# Reading a Nanobody Interface on an IclR-ED Domain Protein, Mutation by Mutation

An arginine sits on a helix of this target with a lysine and a glutamate close by, so a binder reaching this patch meets both charges at once. The target is a bacterial IclR-ED domain-containing protein, and the binder is a nanobody. Structures and binding effects alike are computed, the effects from how a structure prediction model rates the interface; nothing here is measured.

Target sequence: MISRIGSRAPAYCTAVGKALLSELPTEQVLELLKRIPLEKRTEMTITDPIKLLEELRITKERGYAVDNEEHEEGIKCYAALIRDYGGDVAGAISITGLCREFDRTEELKKPRTTLIKIAAEISRALGYANKERD

Starting nanobody: QVQLQESGGGLVQAGGSLRLSCAASAALSSNSVMGWYRQAPGKERAAAAAATYSGVTLAADSVKGRFTISRDNAKNTVYLQMNSLKPEDTAVYYCAADTGGRRFLAYWGQGTQVTVSS

Predicted starting complex, target first:
Amino acid sequence: MISRIGSRAPAYCTAVGKALLSELPTEQVLELLKRIPLEKRTEMTITDPIKLLEELRITKERGYAVDNEEHEEGIKCYAALIRDYGGDVAGAISITGLCREFDRTEELKKPRTTLIKIAAEISRALGYANKERD
Amino acid sequence: QVQLQESGGGLVQAGGSLRLSCAASAALSSNSVMGWYRQAPGKERAAAAAATYSGVTLAADSVKGRFTISRDNAKNTVYLQMNSLKPEDTAVYYCAADTGGRRFLAYWGQGTQVTVSS
Repeated sequence: MISRIGSRAPAYCTAVGKALLSELPTEQVLELLKRIPLEKRTEMTITDPIKLLEELRITKERGYAVDNEEHEEGIKCYAALIRDYGGDVAGAISITGLCREFDRTEELKKPRTTLIKIAAEISRALGYANKERD
Repeated sequence: QVQLQESGGGLVQAGGSLRLSCAASAALSSNSVMGWYRQAPGKERAAAAAATYSGVTLAADSVKGRFTISRDNAKNTVYLQMNSLKPEDTAVYYCAADTGGRRFLAYWGQGTQVTVSS
């Protein structure tokens, strides 16, 4: 499923939102985090702007974003970016579910690994050449 | 290759102040970010403060109001002024930087120890 850009959920606590934020230049992210309130939605919501910057750094390095109950208790989401020929973000895809189900099934069904592979396949179909490991 | 060198750590009484410095071995781009991370004994490394080349700054909630980050771009140096120090601030402090590319915080210093006695 291709996730919509501009979701109503706050970008700082959703997987798609964090994936997209991780693609901005670091100085632009810092400017945004200076201005926006990071309101708590759950006990897992990242509300410290410096901690969110670190989460975005990790997101970029590993190649996918995680919403670990940050938007809604008990709900986990993974997101990966789709890139066009020029390497620019063309969109995002995500998978959402109950934390218990994701934790139980990851070893068998590998939903995170599958999501990452599908995103890479769509990007290649759009002409993206993978220049670095994901 | 940019190298980062921290200085200014040491032992200080609670309530005291220290100023950390971090010099980069070469000029960083105008869209670079420099920052300070710290790692307390038995804890994960955590970001404390960051500054853009243009002077926009952020600080972690745990140090906001007590720590001030600043940059001197002519000297390729970032500073962390630490006031009202608490024993909880005891940590190794690391300088980090990126050059404004797609890689966050590609360069790290060796760290400087700050110890705050009660």

The arginine is R57, near K60 and E61. Residues are numbered sequentially along each chain. Each round tests mutations on the reference, the best design so far; a variant replaces it only if predicted to bind better.

## Round 1: V33Q, V56Y, R102Y

Is the combination V33Q, V56Y and R102Y likely to strengthen binding?

Result: No, it probably weakens it, and by a large margin. In the reference, V33 in CDR1 packs against the target's T26 and E27, V56 in CDR2 against L30 and E31, and R102 in CDR3 makes a backbone hydrogen bond to K60. With all three changed, the model finds no placement it trusts. Polar Q33 may suit V33's packing spot poorly, but the mutations cannot be separated. The reference stays.

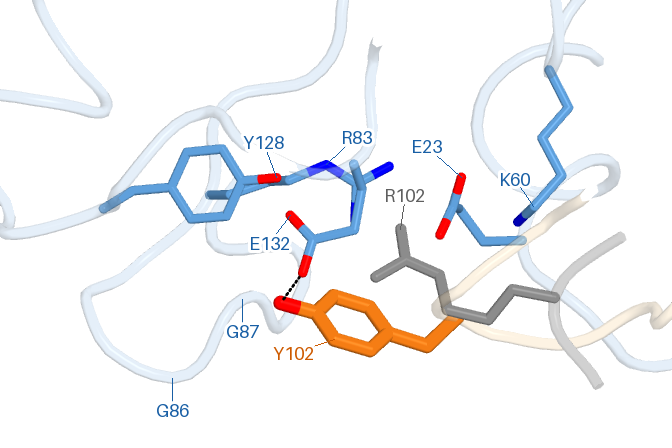
Close-up of R102Y, old side chain in gray, new one in orange and target residues in blue, including K60, G86 and E132. Throughout, dashed lines are the polar contacts of just the one model drawn; a bond that most other predictions lack is treated as absent in the text.

## Round 2: N31G, T52S

If you tried N31G with T52S in the binder, what outcome for binding would you anticipate?

Result: An improvement, by prediction. Position 31, in CDR1, only grazes the target's E27 before and after. In CDR2, T52 packs on E27 and L30, while S52 keeps only E27. Meanwhile the binder's V33 picks up L30. Perhaps the smaller side chains leave V33 more room, though the pair is tested only together. Both mutations carry forward into the new reference.

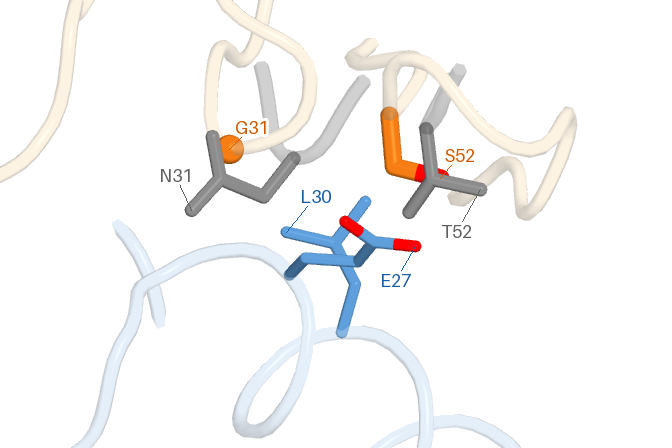
Close-up of T52S and N31G, with target residues E27 and L30.

## Round 3: A51R, F104L

Evaluate A51R plus F104L: better binder, worse binder, or equivalent?

Result: Worse binder, the model predicts. A51 in CDR2 lightly touches the target's L30, and R51 finds no lasting partner. In CDR3, F104 lies against R57 and K60, whereas L104 holds only K60. Losing an aromatic ring beside a positively charged arginine is a plausible cost, but A51R may contribute too. The reference is unchanged.

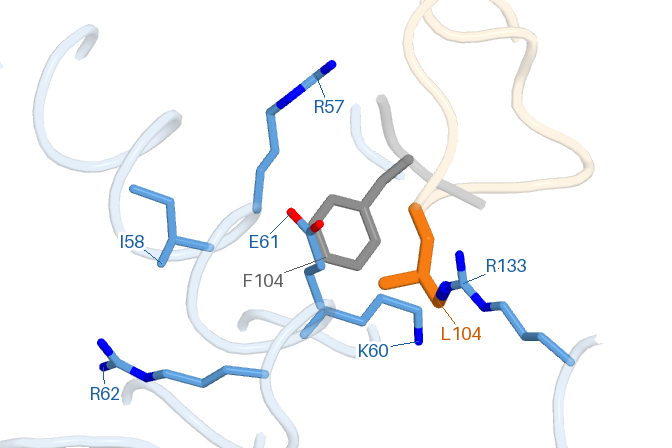
Close-up of F104L, with target residues including R57, K60 and E61.

## Round 4: D98F, G100L, A106E

I'd be very thankful if you could tell me whether the D98F, G100L, A106E variant loses or gains affinity relative to the reference.

Result: It gains affinity, with a large predicted improvement. All three positions are in CDR3. D98 hydrogen-bonds to the target's T26; F98 instead packs on L53 and R57. G100 has no steady contact, but L100 packs on T26, V29 and L56 and adds a backbone hydrogen bond to T26. A106 is also idle, while E106 forms a salt bridge with R57, despite lying near the like-charged E61.

The whole binder shifts. G31 and Y53 gain backbone hydrogen bonds to T26 and E27 respectively, and S52 now hydrogen-bonds to E27. L58 gives up L30, and D61 no longer packs on D48. The new side chains plausibly match the greasy and positive parts of the site, but no single one can claim the gain. All three carry forward.

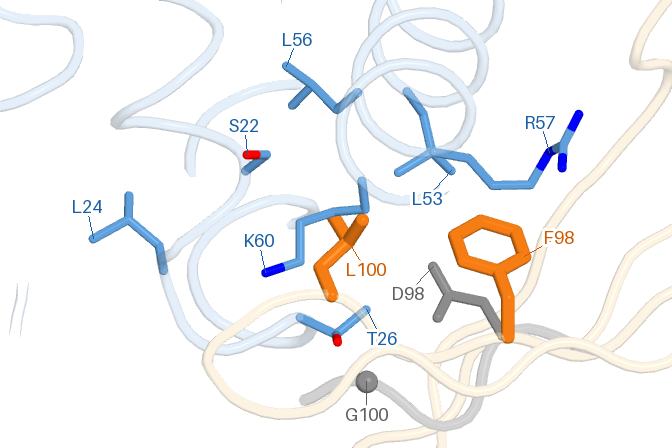
Close-up of G100L and D98F, the old binder laid onto the new pose, with target residues including T26, L53, L56 and R57.

## Round 5: S52I, R102F, R103K

How would S52I, R102F and R103K together change the interaction with the target?

Result: They would weaken it, by a large predicted margin. In the current reference, S52 hydrogen-bonds to the target's E27. R102 forms a salt bridge with D88 and a hydrogen bond to the backbone of G86, while R103 has no steady contact. The variant gives no dependable pose. Uncharged F102 cannot replace the salt bridge, which may matter here, though S52I changes a contact as well. The reference stays.

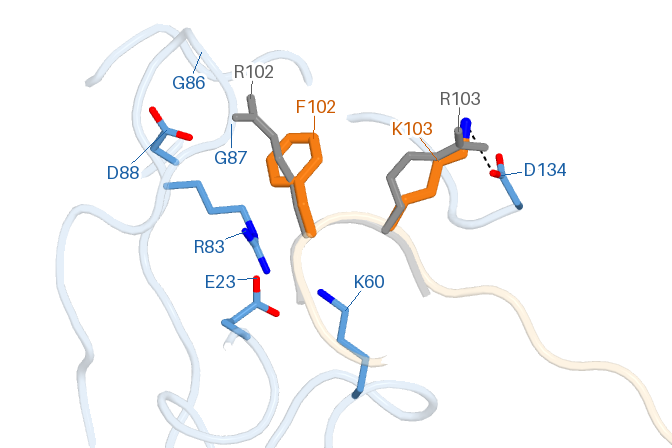
Close-up of R102F and R103K, with target residues including K60, G86 and D88.

## Round 6: L58I, G101L, E106W

Is the set L58I, G101L and E106W likely to strengthen binding?

Result: No, it probably weakens it severely. L58 in CDR2 packs on the target's L33, K34, P49, I50 and L53. In CDR3, G101 shares backbone hydrogen bonds with S22 and L24 and makes another to K60, while E106 pairs with R57. The model cannot place the variant with confidence. W106 has no negative charge to offer R57, one possible reason among three mutations. The reference holds.

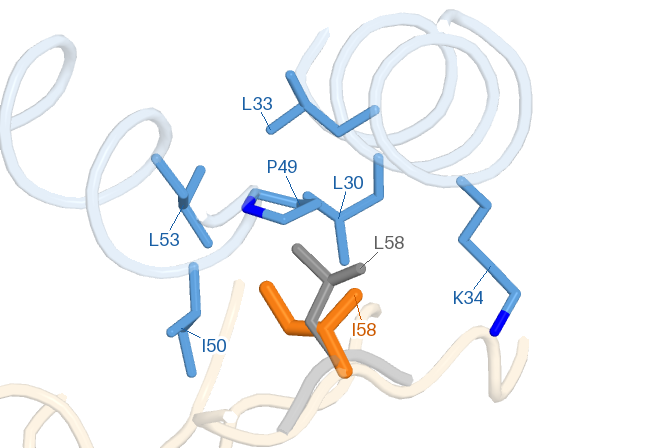
Close-up of L58I, the variant laid onto the earlier design's pose, with target residues including L33, P49, I50 and L53.

## Round 7: T57A, F98Y, F104Y

If you tried T57A, F98Y and F104Y in the binder, what outcome for binding would you anticipate?

Result: A decline, by prediction. A57 in CDR2 keeps the backbone hydrogen bond that T57 makes to the target's K34. Y104 likewise keeps F104's packing on R57, K60 and E61. The visible difference is at 98, where tyrosine stays on R57 but loses L53. The added hydroxyl may be less welcome beside a greasy leucine, though the mutations are not tested apart. The reference does not change.

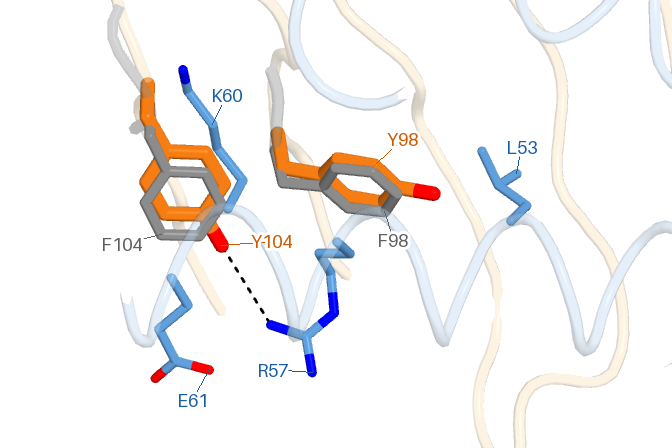
Close-up of F104Y and F98Y, with target residues L53, R57, K60 and E61.

## Round 8: S30R, L100I

Evaluate S30R with L100I: better binder, worse binder, or equivalent?

Result: Worse binder, as predicted. In CDR1, residue 30 brushes the target's E27 with either side chain. In CDR3, I100 keeps L100's backbone hydrogen bond to T26 and its packing on L56, but trades T26 and V29 for S22 and R57. Neighboring G101 also loses its backbone bonding with L24. Isoleucine's different shape may account for the rearrangement, though S30R is not ruled out. The reference stays.

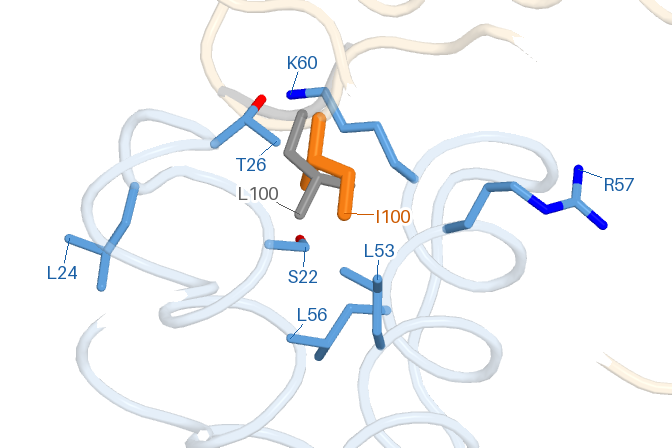
Close-up of L100I, with target residues including S22, L24, T26 and L56.

## Round 9: S54T, A59V

I'd be very thankful if you could tell me whether the S54T, A59V variant loses or gains affinity relative to the reference.

Result: Neither gain nor loss, by prediction. Both positions are in CDR2. S54 bonds to the target's E27 through its backbone and a further hydrogen bond. T54 keeps the latter and adds packing, but drops the backbone bond, as does neighboring Y53. V59 grazes D48 and I50 just as A59 does, and D61 packs on D48 again. These small gains and losses may cancel. With no improvement, the reference stays.

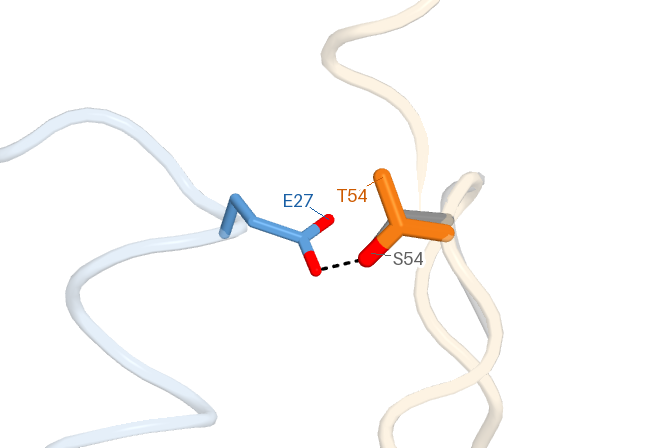
Close-up of S54T, with target residue E27.

## Round 10: L58D, R103G

How would L58D and R103G change the interaction with the target?

Result: They would weaken it, with a large predicted loss. L58 fills a mostly greasy area formed by the target's L33, K34, P49, I50 and L53, while R103 has no steady contact to lose. The variant yields no reliable pose. A charged aspartate is a poor match for those greasy neighbors, so L58D is the likelier culprit, though not a proven one. The reference remains.

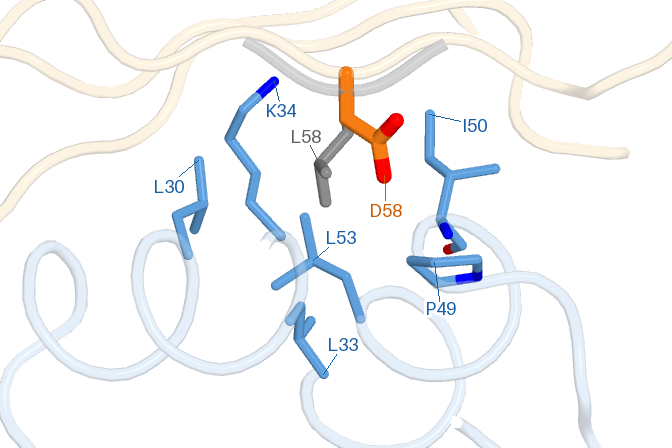
Close-up of L58D, the variant laid onto the earlier design's pose, with target residues including L33, P49, I50 and L53.

## Round 11: L100F, R103M

Is the pair L100F and R103M likely to strengthen binding?

Result: No, it probably weakens it. F100 keeps the backbone hydrogen bond to the target's T26 and all of L100's packing on T26, V29 and L56, then adds S22, L53 and R57. Position 103 lacks a steady partner either way. The contacts therefore don't explain the decline: a larger side chain touches more, yet the prediction is worse. The reference is kept.

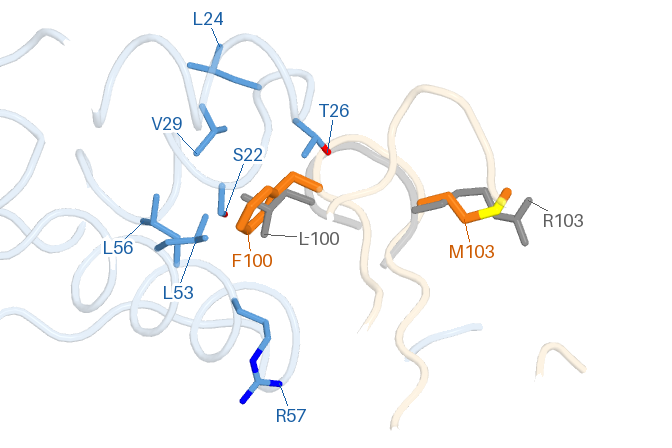
Close-up of L100F and R103M, with target residues including T26, V29, L53 and L56.

## Round 12: S54I, G101T, R102T

If you tried S54I, G101T and R102T in the binder, what outcome for binding would you anticipate?

Result: A decline, and a large one by prediction. I54 packs on the target's E27 but loses both kinds of hydrogen bond. T101 keeps the backbone bond to K60 but not those with S22 and L24. T102 merely grazes K60, giving up D88 and G86. Elsewhere, V56 loses K34, and L100 loses its contacts with T26. Threonine's lack of charge explains the missing D88 salt bridge, but not how much each mutation costs. The reference stays.

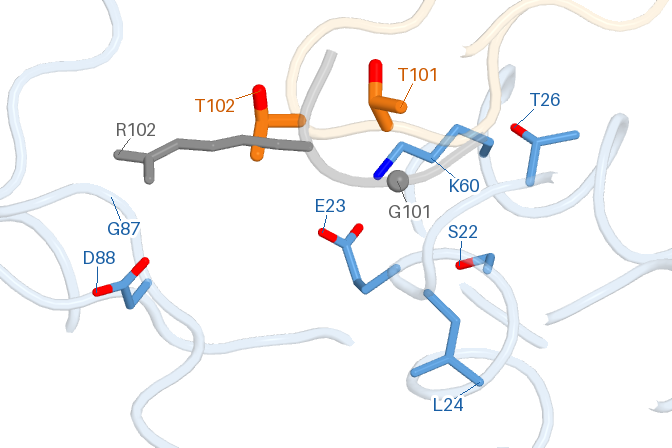
Close-up of R102T and G101T, with target residues including S22, L24, K60 and D88.

## Round 13: L100E, R103N

Evaluate L100E plus R103N: better binder, worse binder, or equivalent?

Result: Worse binder, by a large predicted margin. E100 only skims the target's P25, losing the backbone bond to T26 and the packing on T26, V29 and L56. Position 103 is without a steady contact before and after. Elsewhere, G31 and S54 lose backbone bonds to T26 and E27, and S52 swaps its hydrogen bond to E27 for packing. L58 regains L30, and D61 regains D48. A charged side chain probably suits L100's greasy surroundings badly. The reference is untouched.

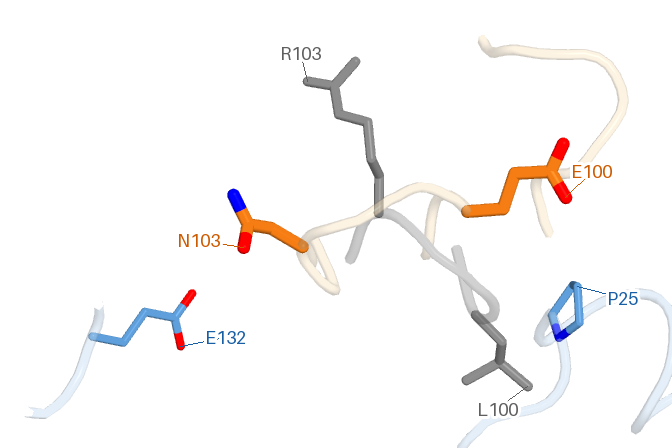
Close-up of L100E and R103N, the old binder laid onto the new pose, with target residues P25 and E132.

## Round 14: S54D, L58T, G101A

I'd be very thankful if you could tell me whether the S54D, L58T, G101A variant loses or gains affinity relative to the reference.

Result: It loses affinity, heavily, according to the prediction. The reference uses S54 to hydrogen-bond the target's E27, L58 to cover L33, K34, P49, I50 and L53, and G101 for backbone bonds to S22, L24 and K60. None of these can be traced in the variant, whose pose is uncertain. D54 would bring negative charge toward negative E27, a possible problem, but all three positions matter to the contacts. The reference stays.

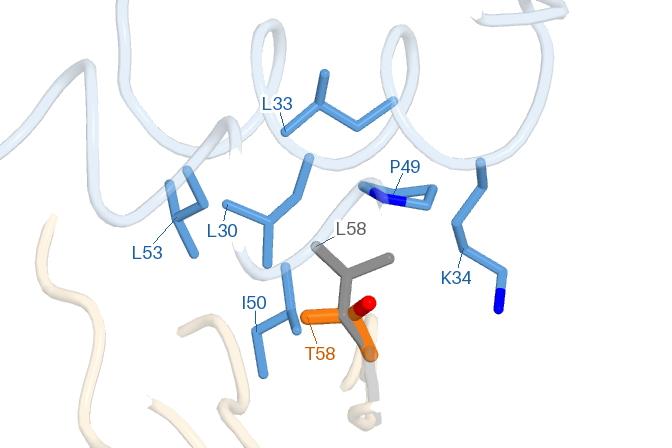
Close-up of L58T, the variant laid onto the earlier design's pose, with target residues including L33, P49, I50 and L53.

## Round 15: S52N, S54L, T99S

How would S52N, S54L and T99S change the interaction with the target?

Result: They would weaken it, by a wide predicted margin. S52 and S54, both in CDR2, hydrogen-bond to the target's E27; T99 in CDR3 only skims T26. The model reaches no firm pose for the variant. L54's side chain cannot hydrogen-bond to E27, which may hurt, but S52N could matter as well. The reference remains.

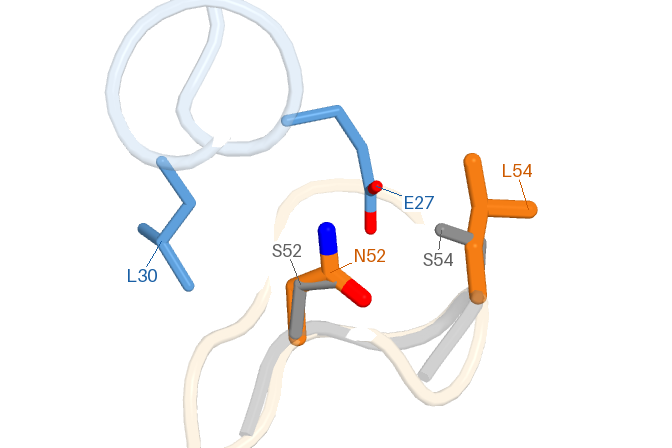
Close-up of S52N and S54L, the variant laid onto the earlier design's pose, with target residues E27 and L30.

## Round 16: S52I, F98W, L100G

Is the trio S52I, F98W and L100G likely to strengthen binding?

Result: No, it probably weakens it greatly. At stake are S52's hydrogen bond to the target's E27, F98's packing on L53 and R57, and L100's packing on T26, V29 and L56. The predicted complex loses its definition. Glycine has no side chain with which to replace leucine's packing, a likely contributor, though the other two mutations also alter contact positions. The reference holds.

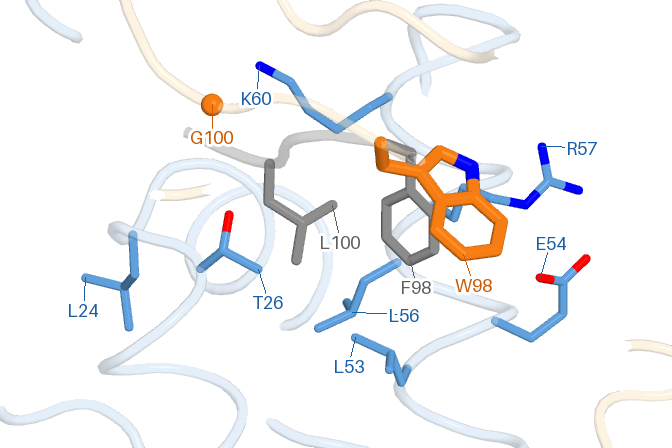
Close-up of L100G and F98W, the variant laid onto the earlier design's pose, with target residues including T26, L53, L56 and R57.

## Round 17: V56Y, L58H, T99S

If you tried V56Y, L58H and T99S in the binder, what outcome for binding would you anticipate?

Result: A decline, again large by prediction. V56 packs on the target's L30 and K34, L58 covers L33, K34, P49, I50 and L53, and T99 barely reaches T26. No trustworthy pose emerges for the variant. Histidine is more polar than leucine and may fit L58's surroundings less well, but V56Y is a second suspect. The reference stays as it was.

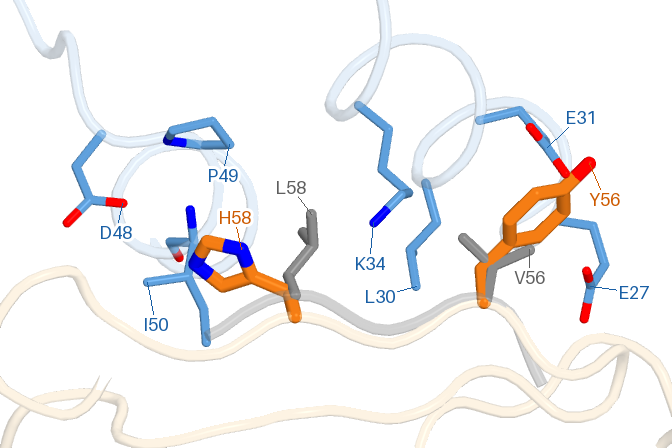
Close-up of L58H and V56Y, the variant laid onto the earlier design's pose, with target residues including L30, K34, P49 and I50.

## The best design

The overall best is the round 4 variant, which carries N31G, T52S, D98F, G100L and A106E. It is predicted to bind far better than the starting nanobody.

Final nanobody: QVQLQESGGGLVQAGGSLRLSCAASAALSSGSVMGWYRQAPGKERAAAAAASYSGVTLAADSVKGRFTISRDNAKNTVYLQMNSLKPEDTAVYYCAAFTLGRRFLEYWGQGTQVTVSS

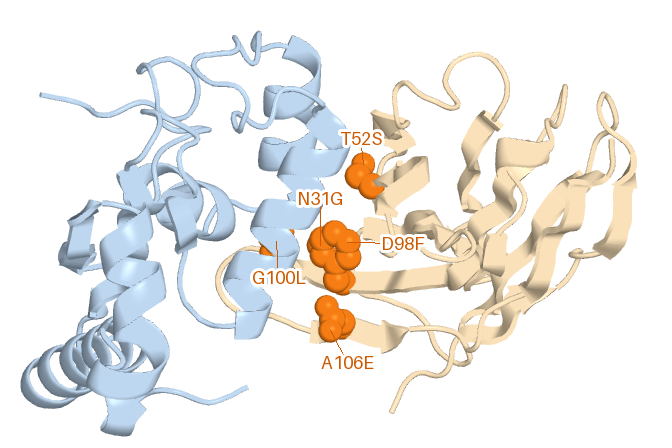
The whole final complex, target in pale blue and binder in pale orange, with side chains that differ from the start shown as orange spheres.

## What this target wants from a binder

The predictions favor leucine at binder positions 58 and 100, facing the target's greasy residues. At 100, isoleucine and phenylalanine come with moderate declines, glutamate and glycine with large ones. At 58, isoleucine, aspartate, threonine and histidine all appear in failing sets. The clearest warnings are L58D and L100E, whose only companions change R103, a residue without steady contacts.

Around R57, the predictions favor phenylalanine at 98 and 104 and glutamate at 106. Tyrosine at 98 and 104 keeps much of the contact but comes with a decline. Arginine at 102 suits D88, and every replacement tried there sits in a losing set.

Near E27, small hydroxyl side chains at 52 and 54 look suitable. Threonine is tolerated at 54, while aspartate, isoleucine and leucine there accompany large losses. Keep glycine at 101, where backbone bonding matters, and valine at 33 and 56.

Avoid placing charge against the greasy patch or removing charge opposite R57 and D88. Most of these lessons come from combined mutations, so treat them as leads to test one at a time.